# A nanobody interface on a NifU-like protein

An acidic protein poses an awkward chemical problem for a binder. Carboxylates are costly to pull out of water unless they find new partners, while the nonpolar side chains among them call for close, greasy packing. Here a 117-residue nanobody (VHH) faced that problem on the NIF system FeS cluster assembly NifU N-terminal domain-containing protein of a Pseudomonadota bacterium.

Target sequence: MPCNDTTSSITVEINKDDELVDYQYEKISCGKAIGERGDYLNFCLGKKIEQIADIPFQEALKKCNIENSEGEFLLYLEWKALRELLRQYLGMERDSDSDRYKIAEITADEDRTSVEMIIRPPDEMPPIISCGEMKH

Starting nanobody: EVQLVESGGGLVQPGGSLRLSCAASGGTPYYNEMGWFRQAPGKEREFVAAIYWNLGIAAYADSVKGRFTISADNSKNTAYLQMNSLKPEDTAVYYCAKRRGPGDYDWGQGTLVTVSS

A model of the two together, with the target as the first chain:
């Protein structure tokens, strides 16, 4: 498979009290390792998933130690993935981007519900246009 | 608040089949989960199956996977639980549930399923 397929996934574990137990957000990206990030997960652990689904990005940003714009963007992707999963799972999202964010599987036992969402990259990148060739 | 009307319970031999129904009226458009739980005497109520109408996804407890199938008829606002290859350990009161919010469900009154020779 070529490395230019950037499909990602998020898997969320929820206990029987609808509290967040864990999530794993995985990206397939060429040539970029994502460092260990636990701040947002640690902030969300144990909260009711309805509460998590309503966390605004600015609150997420305040709770994480972000040092640069790349870190802020990566946090945005993580926050967005978790938010979309939980809002779709709860049926709370009318305007979600269901073409890019699709719950693919829900499994459950007596103690846990596991929800997996597949996140497609944009269907097409805009054509690469150098700054000197942009037309308006 | 949703009203849930269950039917289809009864006595069946091991290896037999039953189909449970749950007709729902009312409820909110945000929570599309509808499902089945069961409670055997002296045990806690346990999850059996759920259908997420908006997503087209069903989820099952490991103990029933491959034997039970949940489905829905949206025109009748009704969920069904097809139970095949029934075992004595499936004996329980089966409760229909519709999610009202996180951790919050409306419950039916229950229908008894007995699997016995």

All structures and outcomes were computed, not measured, with each change judged from its predicted interface. Every mutant was built on and compared with the best design so far, called the parent. Nanobody numbering is sequential, not by an antibody scheme.

## CDR1 and CDR2

From what the model said, Tyr30Arg + Tyr31Ile + Leu55Thr likely diminished binding. The mutant replaced two CDR1 aromatics and shortened a CDR2 leucine. Neither it nor the starting nanobody could be placed reliably on the target, so no contacts explained the difference. The starting sequence remained the parent.

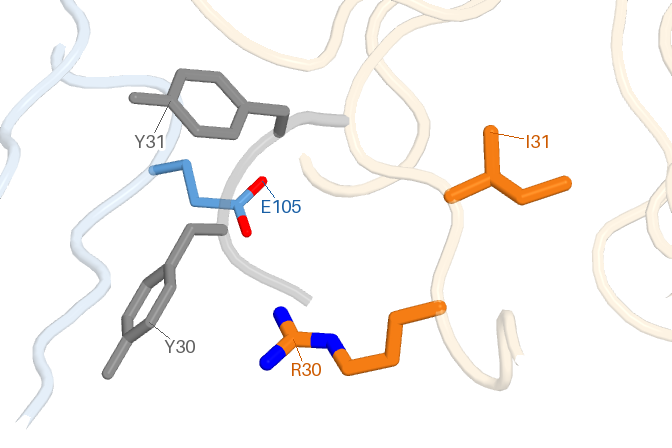
Tyr30Arg and Tyr31Ile near target Glu105, with the old binder laid onto the new pose; in close-ups, old side chains are gray, new ones orange and target residues blue. Here and below, any dashes link polar atoms that lie close in one sampled model; the text counts only contacts that most of the models share.

Tyr52Trp was predicted to bind more strongly than the parent. A well-defined pose now emerged, with Trp52 of CDR2 resting against the target's helical Tyr89 and its strand residue Ile106. An indole offers more nonpolar surface than a phenol, which plausibly helped it span the two. This mutant became the parent.

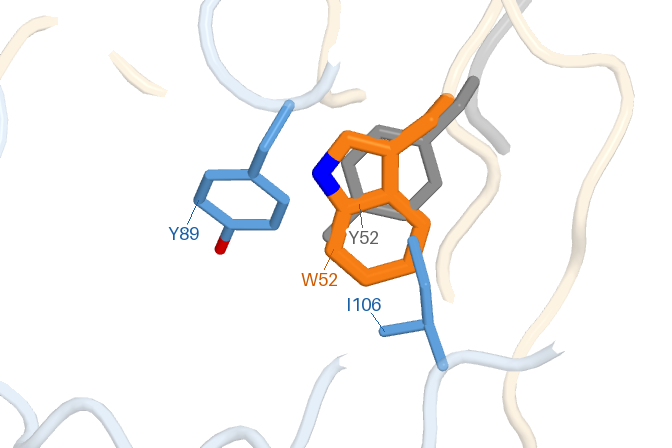
Tyr52Trp with target Tyr89 and Ile106.

## CDR3 and the target's Asp18 and Glu50

In terms of predicted binding, Ala59Phe + Gly101His + Pro102Leu was a large step backward. In the parent, Ala59 of CDR2 had lain against target Thr107, while in CDR3 Gly101 grazed target Asp18 and Pro102 packed against it. The mutant had no reliable pose. All three replacements added bulk, so crowding was a possible cause, but no single one could be blamed.

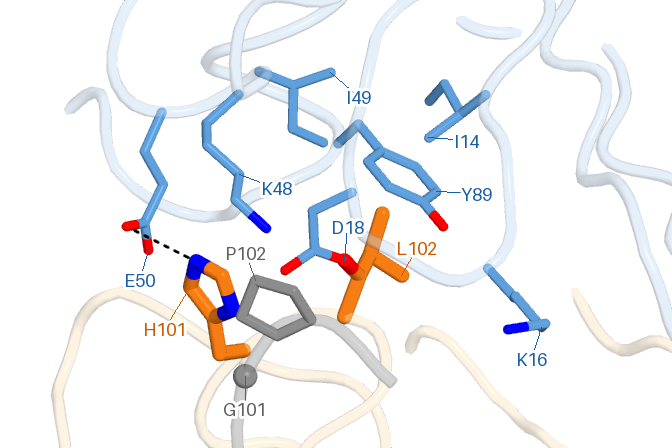
Gly101His and Pro102Leu near target Lys16, Asp18, Lys48 and Glu50.

When Pro102Ser was modeled, the complex was stabilized. The proline's packing on target Asp18 gave way to a hydrogen bond from the backbone of Ser102 to target Glu50. Proline has no amide hydrogen, so replacing it probably supplied a donor for that carboxylate. Ser102 was carried forward.

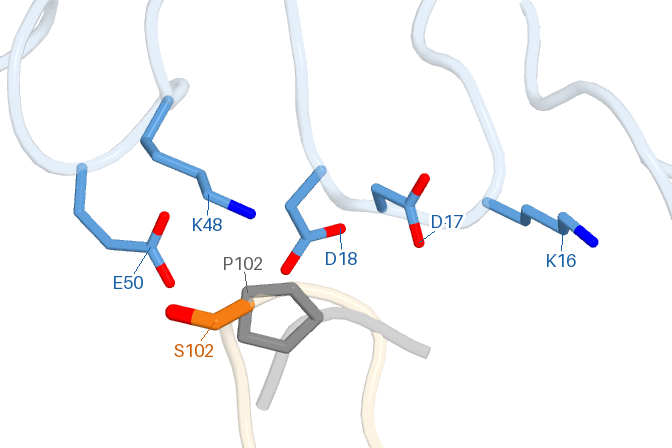
Pro102Ser with target Asp18, Lys48 and Glu50.

## CDR2 and the strand around target Ile103

Leu55Thr sharply loosened the binder's predicted grip. Leu55 had packed against target Ile103, whereas Thr55 made no lasting contact. The shorter, more polar side chain presumably could not cover the isoleucine. This change had also been part of the first mutant, but here it was isolated, and the parent kept its leucine.

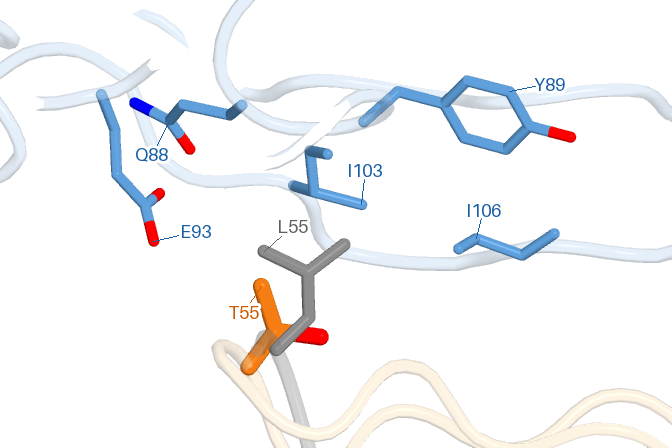
Leu55Thr with target Gln88, Tyr89, Ile103 and Ile106.

According to the model, Ile57Phe likely weakened binding. Ile57 of CDR2 had packed on target Ile103 and Ile106, and the phenyl ring kept both while reaching Ala104 and Glu105. However, the binder's Asn54 lost its hydrogen bonds to the target's Gln88 backbone and Glu93, along with its packing on Glu93. The larger ring may have shifted the loop, buying wider coverage at the expense of polar pairing. Ile57 stayed.

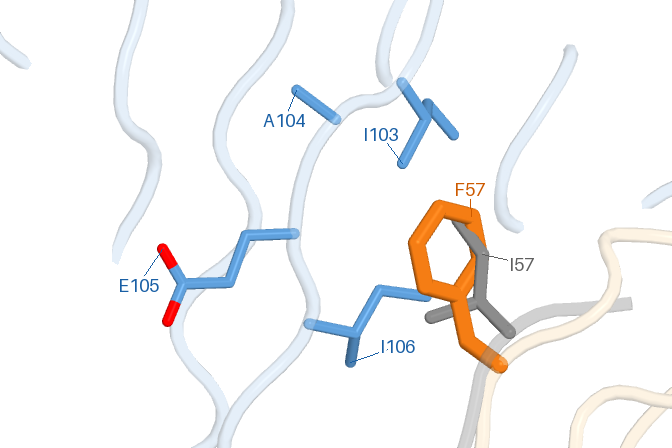
Ile57Phe with target Ile103, Ala104, Glu105 and Ile106.

## CDR3 and supporting residues in CDR1 and CDR2

Against the parent, Trp53Arg + Ser102Thr + Gly103Ala came out stronger in the prediction. Position 53 in CDR2 had no persistent target contact as either residue. Thr102 still hydrogen-bonded to target Glu50 and also packed on Asp18 and Lys48. Ala103 kept the glycine's backbone hydrogen bond to target Asp18 and added packing on Asp17 and Asp18.

The two extra methyl groups may have filled space without disturbing the polar pairing, and arginine could suit an acidic target even from a distance. Their contributions were not separated, and all three changes entered the new parent.

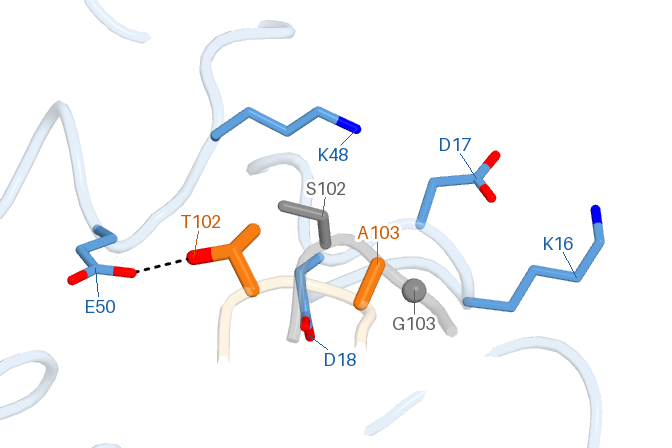
Ser102Thr and Gly103Ala with target Asp17, Asp18, Lys48 and Glu50.

For predicted binding, Trp52Tyr + Thr102Pro + Ala103Gly was a major step back. These changes restored three starting residues. Tyr52 still met target Tyr89 and Ile106, but Pro102 merely packed on Glu50, without the threonine's hydrogen bond or its contacts with Asp18 and Lys48. Gly103 retained only the backbone bond to Asp18, and the binder's Ala59 came away from target Thr107. The parent was kept.

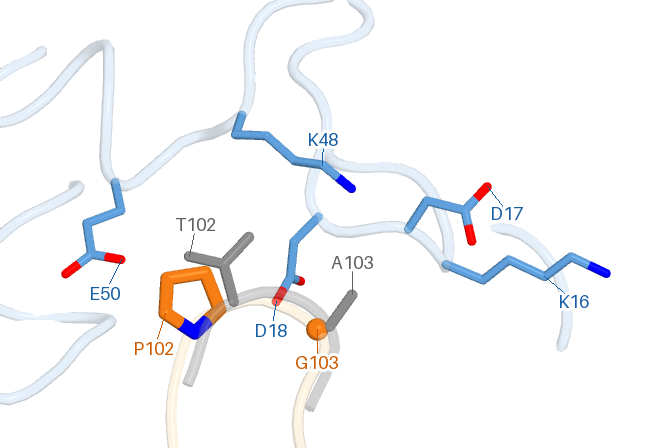
Thr102Pro and Ala103Gly with target Asp17, Asp18, Lys48 and Glu50.

With Glu33Ile modeled, the complex was strongly destabilized. This CDR1 position only brushed target Tyr89, before and after. The differences lay elsewhere: the binder's Tyr31 lost its hydrogen bond to target Glu50, Ala59 left Thr107, and Thr102 exchanged packing on Asp18 for packing on Glu50. Glu33 may have helped to position the loops, although its own target contact did not explain so large an effect. It was retained.

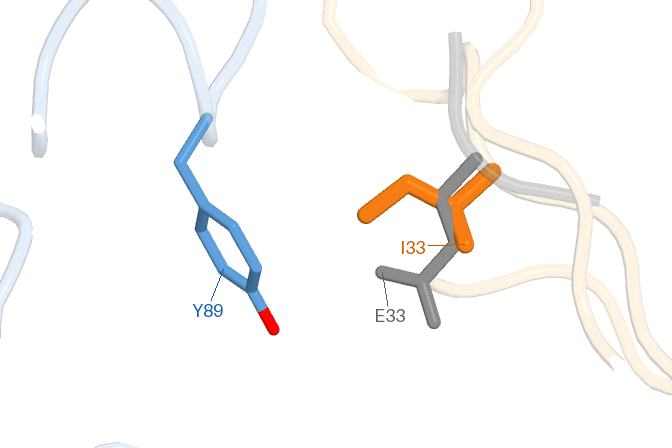
Glu33Ile beside target Tyr89.

Altering the binder by Tyr30Phe + Trp52His + Thr102Pro greatly loosened its computed hold. In the parent, Tyr30 had packed on target Met92, Trp52 on Tyr89 and Ile106, and Thr102 against Asp18 and Lys48 while bonding to Glu50. No dependable pose remained. A smaller, more polar ring at 52 and the loss of donors at 102 were both plausible causes, while the effect of removing the Tyr30 hydroxyl stayed unknown. None was adopted.

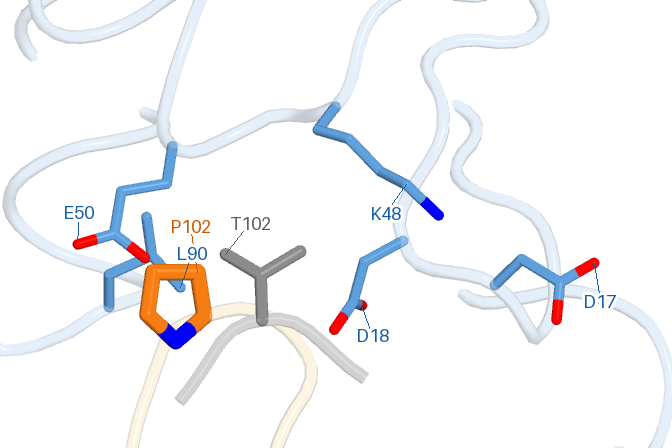
Thr102Pro near target Asp18, Lys48 and Glu50, with the mutant laid onto the earlier design's pose.

The model indicated that Thr102Pro + Ala103Gly + Asp104Glu likely reduced binding. Pro102 again packed on target Glu50 in place of the threonine's wider contacts and hydrogen bond, and Gly103 kept just its backbone bond to Asp18. Neither acid at 104 engaged the target steadily. The setback was smaller than when the same two reversions accompanied Trp52Tyr, which fitted a separate benefit from Trp52. The parent stood.

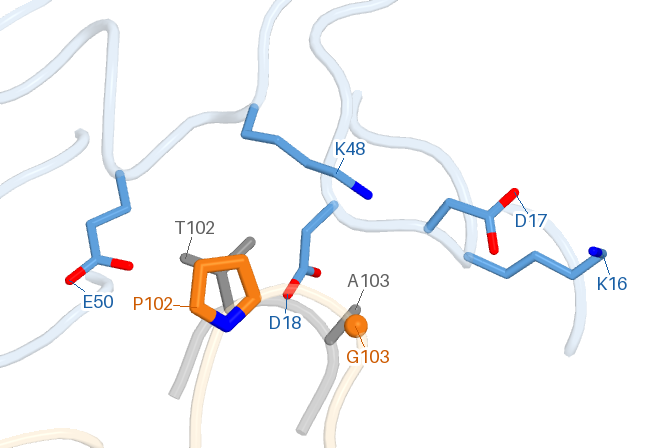
Thr102Pro and Ala103Gly beside target Lys16, Asp17, Asp18, Lys48 and Glu50.

## Charged and polar positions in CDR3 and CDR2

Compared with the parent, Arg99Trp was predicted to be far weaker. Arg99 of CDR3 had formed a salt bridge with target Asp18 and packed on Leu90, while Trp99 held no stable contact. The binder's Tyr31 also lost its bond to target Glu50 and Thr102 its packing on Asp18, though Trp52 newly reached target Thr113. Arginine probably suited this spot because it combines a flexible aliphatic stem with a positive tip, which a rigid, neutral indole cannot imitate. Arg99 stayed.

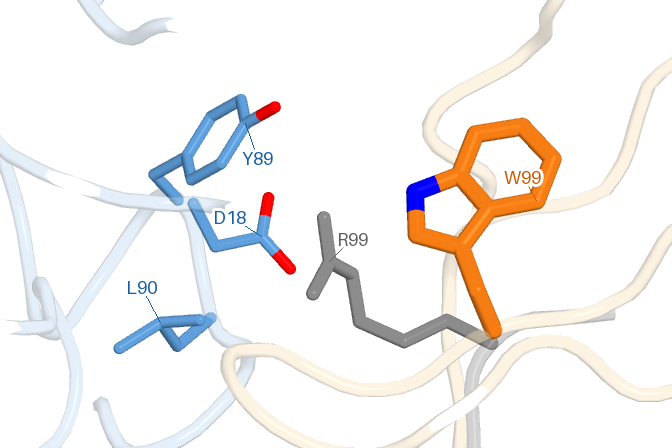
Arg99Trp with target Asp18, Tyr89 and Leu90.

In modeled binding, Asn32Lys + Leu55Trp + Arg99Lys fell far behind the parent. Asn32 of CDR1 had only skimmed target Gly91, but Leu55 had covered Ile103 and Arg99 had engaged Asp18 and Leu90. The mutant could not be placed with confidence and was dropped. Tryptophan may have been too large at 55, or lysine a poor substitute for the guanidinium at 99; neither was tested alone.

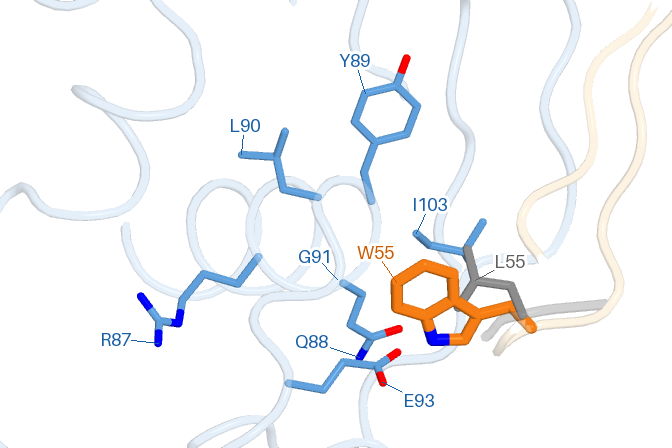
Leu55Trp near target Gln88, Tyr89 and Ile103, with the mutant laid onto the earlier design's pose.

When Asp104Ser was modeled, the complex was essentially unaffected. Neither side chain at this CDR3 position made sustained contact with the target, which probably explained why removing the charge mattered so little. The parent kept Asp104.

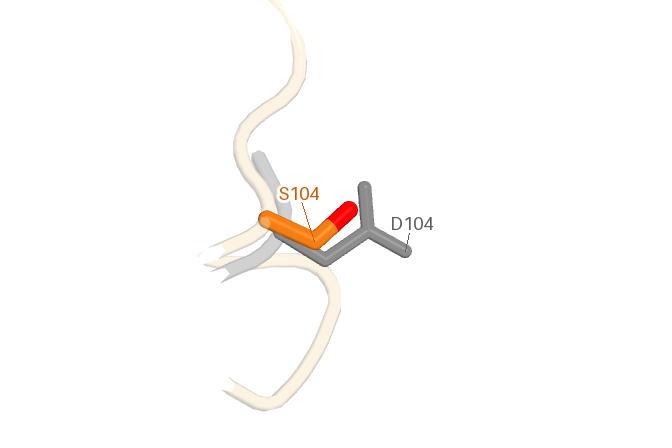
Asp104Ser, with no target residue close enough to be drawn.

The changes Asn54Gln + Leu55Asn + Thr102Asn left the predicted grip much looser. Asn54 had hydrogen-bonded to the target's Gln88 backbone and Glu93, but the longer Gln54 only grazed Gly91. Asn55 made glancing contact with target Gln88 and Ile103 in place of the leucine's packing.

There were gains too. Asn102 bonded to the backbone of target Asp17 and Asp18 and packed on Asp18, Lys48 and Glu50, though the hydrogen bond to Glu50 was gone. The binder's Asn32 packed on target Gly91, and Trp52 bonded to the Tyr89 backbone. These apparently did not offset the losses, and the mutant was set aside.

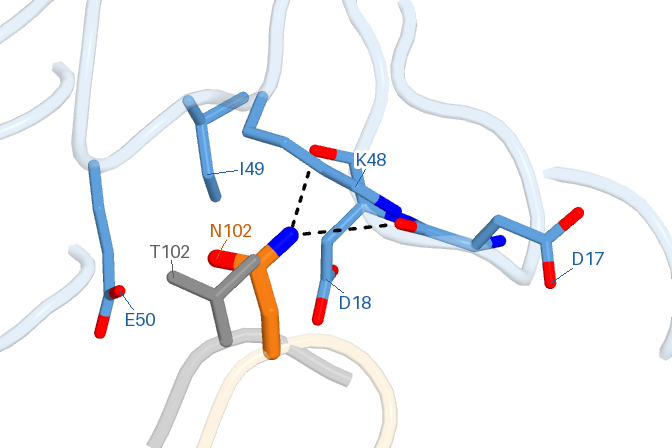
Thr102Asn with target Asp17, Asp18, Lys48 and Glu50.

From the model's account, Asn54Asp likely had little or no effect on binding. The asparagine's contacts with target Gln88 and Glu93 were replaced by a salt bridge to Arg94. Aspartate lacks the amide donor but can pair with a cation, so one interaction seemed to compensate for the others. The parent retained Asn54.

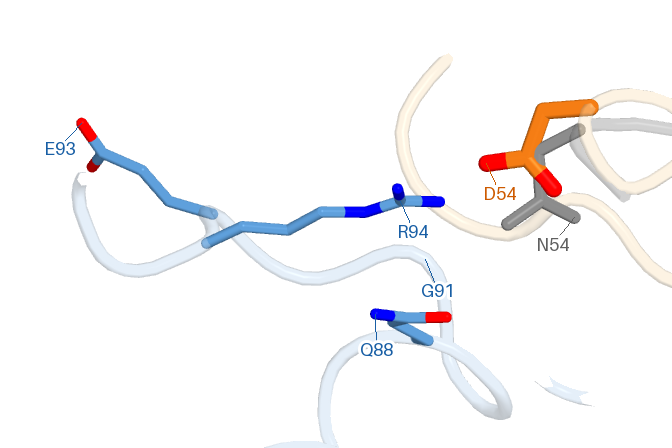
Asn54Asp with target Gln88, Gly91, Glu93 and Arg94.

## The assembled interface

The best design carried Tyr52Trp + Trp53Arg + Pro102Thr + Gly103Ala. It was predicted to bind far better than the starting nanobody, with a confidently modeled interface.

Final nanobody: EVQLVESGGGLVQPGGSLRLSCAASGGTPYYNEMGWFRQAPGKEREFVAAIWRNLGIAAYADSVKGRFTISADNSKNTAYLQMNSLKPEDTAVYYCAKRRGTADYDWGQGTLVTVSS

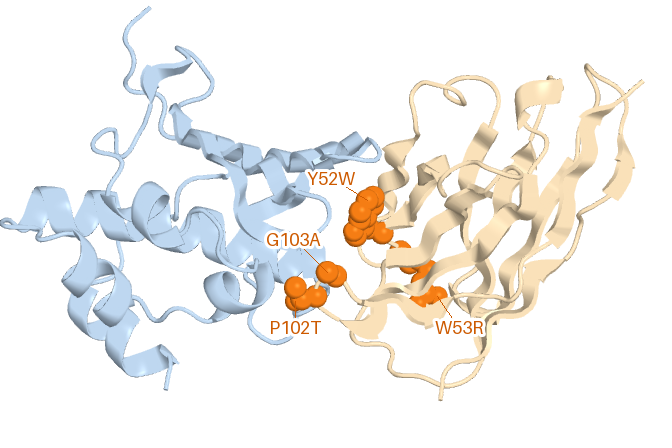
The whole final complex, with the target pale blue, the binder pale orange and side chains that differ from the start as orange spheres.

The predictions favored a binder that served both nonpolar and acidic parts of this site. CDR2 supplied a large aromatic, Trp52, against target Tyr89 and Ile106, and the aliphatic Leu55 and Ile57 against Ile103. Small Ala59 lay on target Thr107, with framework Phe47 over Ala108 to Glu110. At 54, a short polar side chain worked, either asparagine facing target Gln88 and Glu93 or aspartate facing Arg94.

The acidic region favored a cation and hydrogen-bond donors. Arg99 paired with target Asp18, Tyr31 and Thr102 bonded to Glu50, and compact Ala103 fitted against Asp17 and Asp18. Nearby, Tyr30 covered target Met92, while position 104 tolerated serine.

The predictions argued against proline at 102, tryptophan in place of Arg99, a short polar residue at 55 and phenylalanine at 57. They also disfavored isoleucine in place of Glu33, even though that residue scarcely met the target.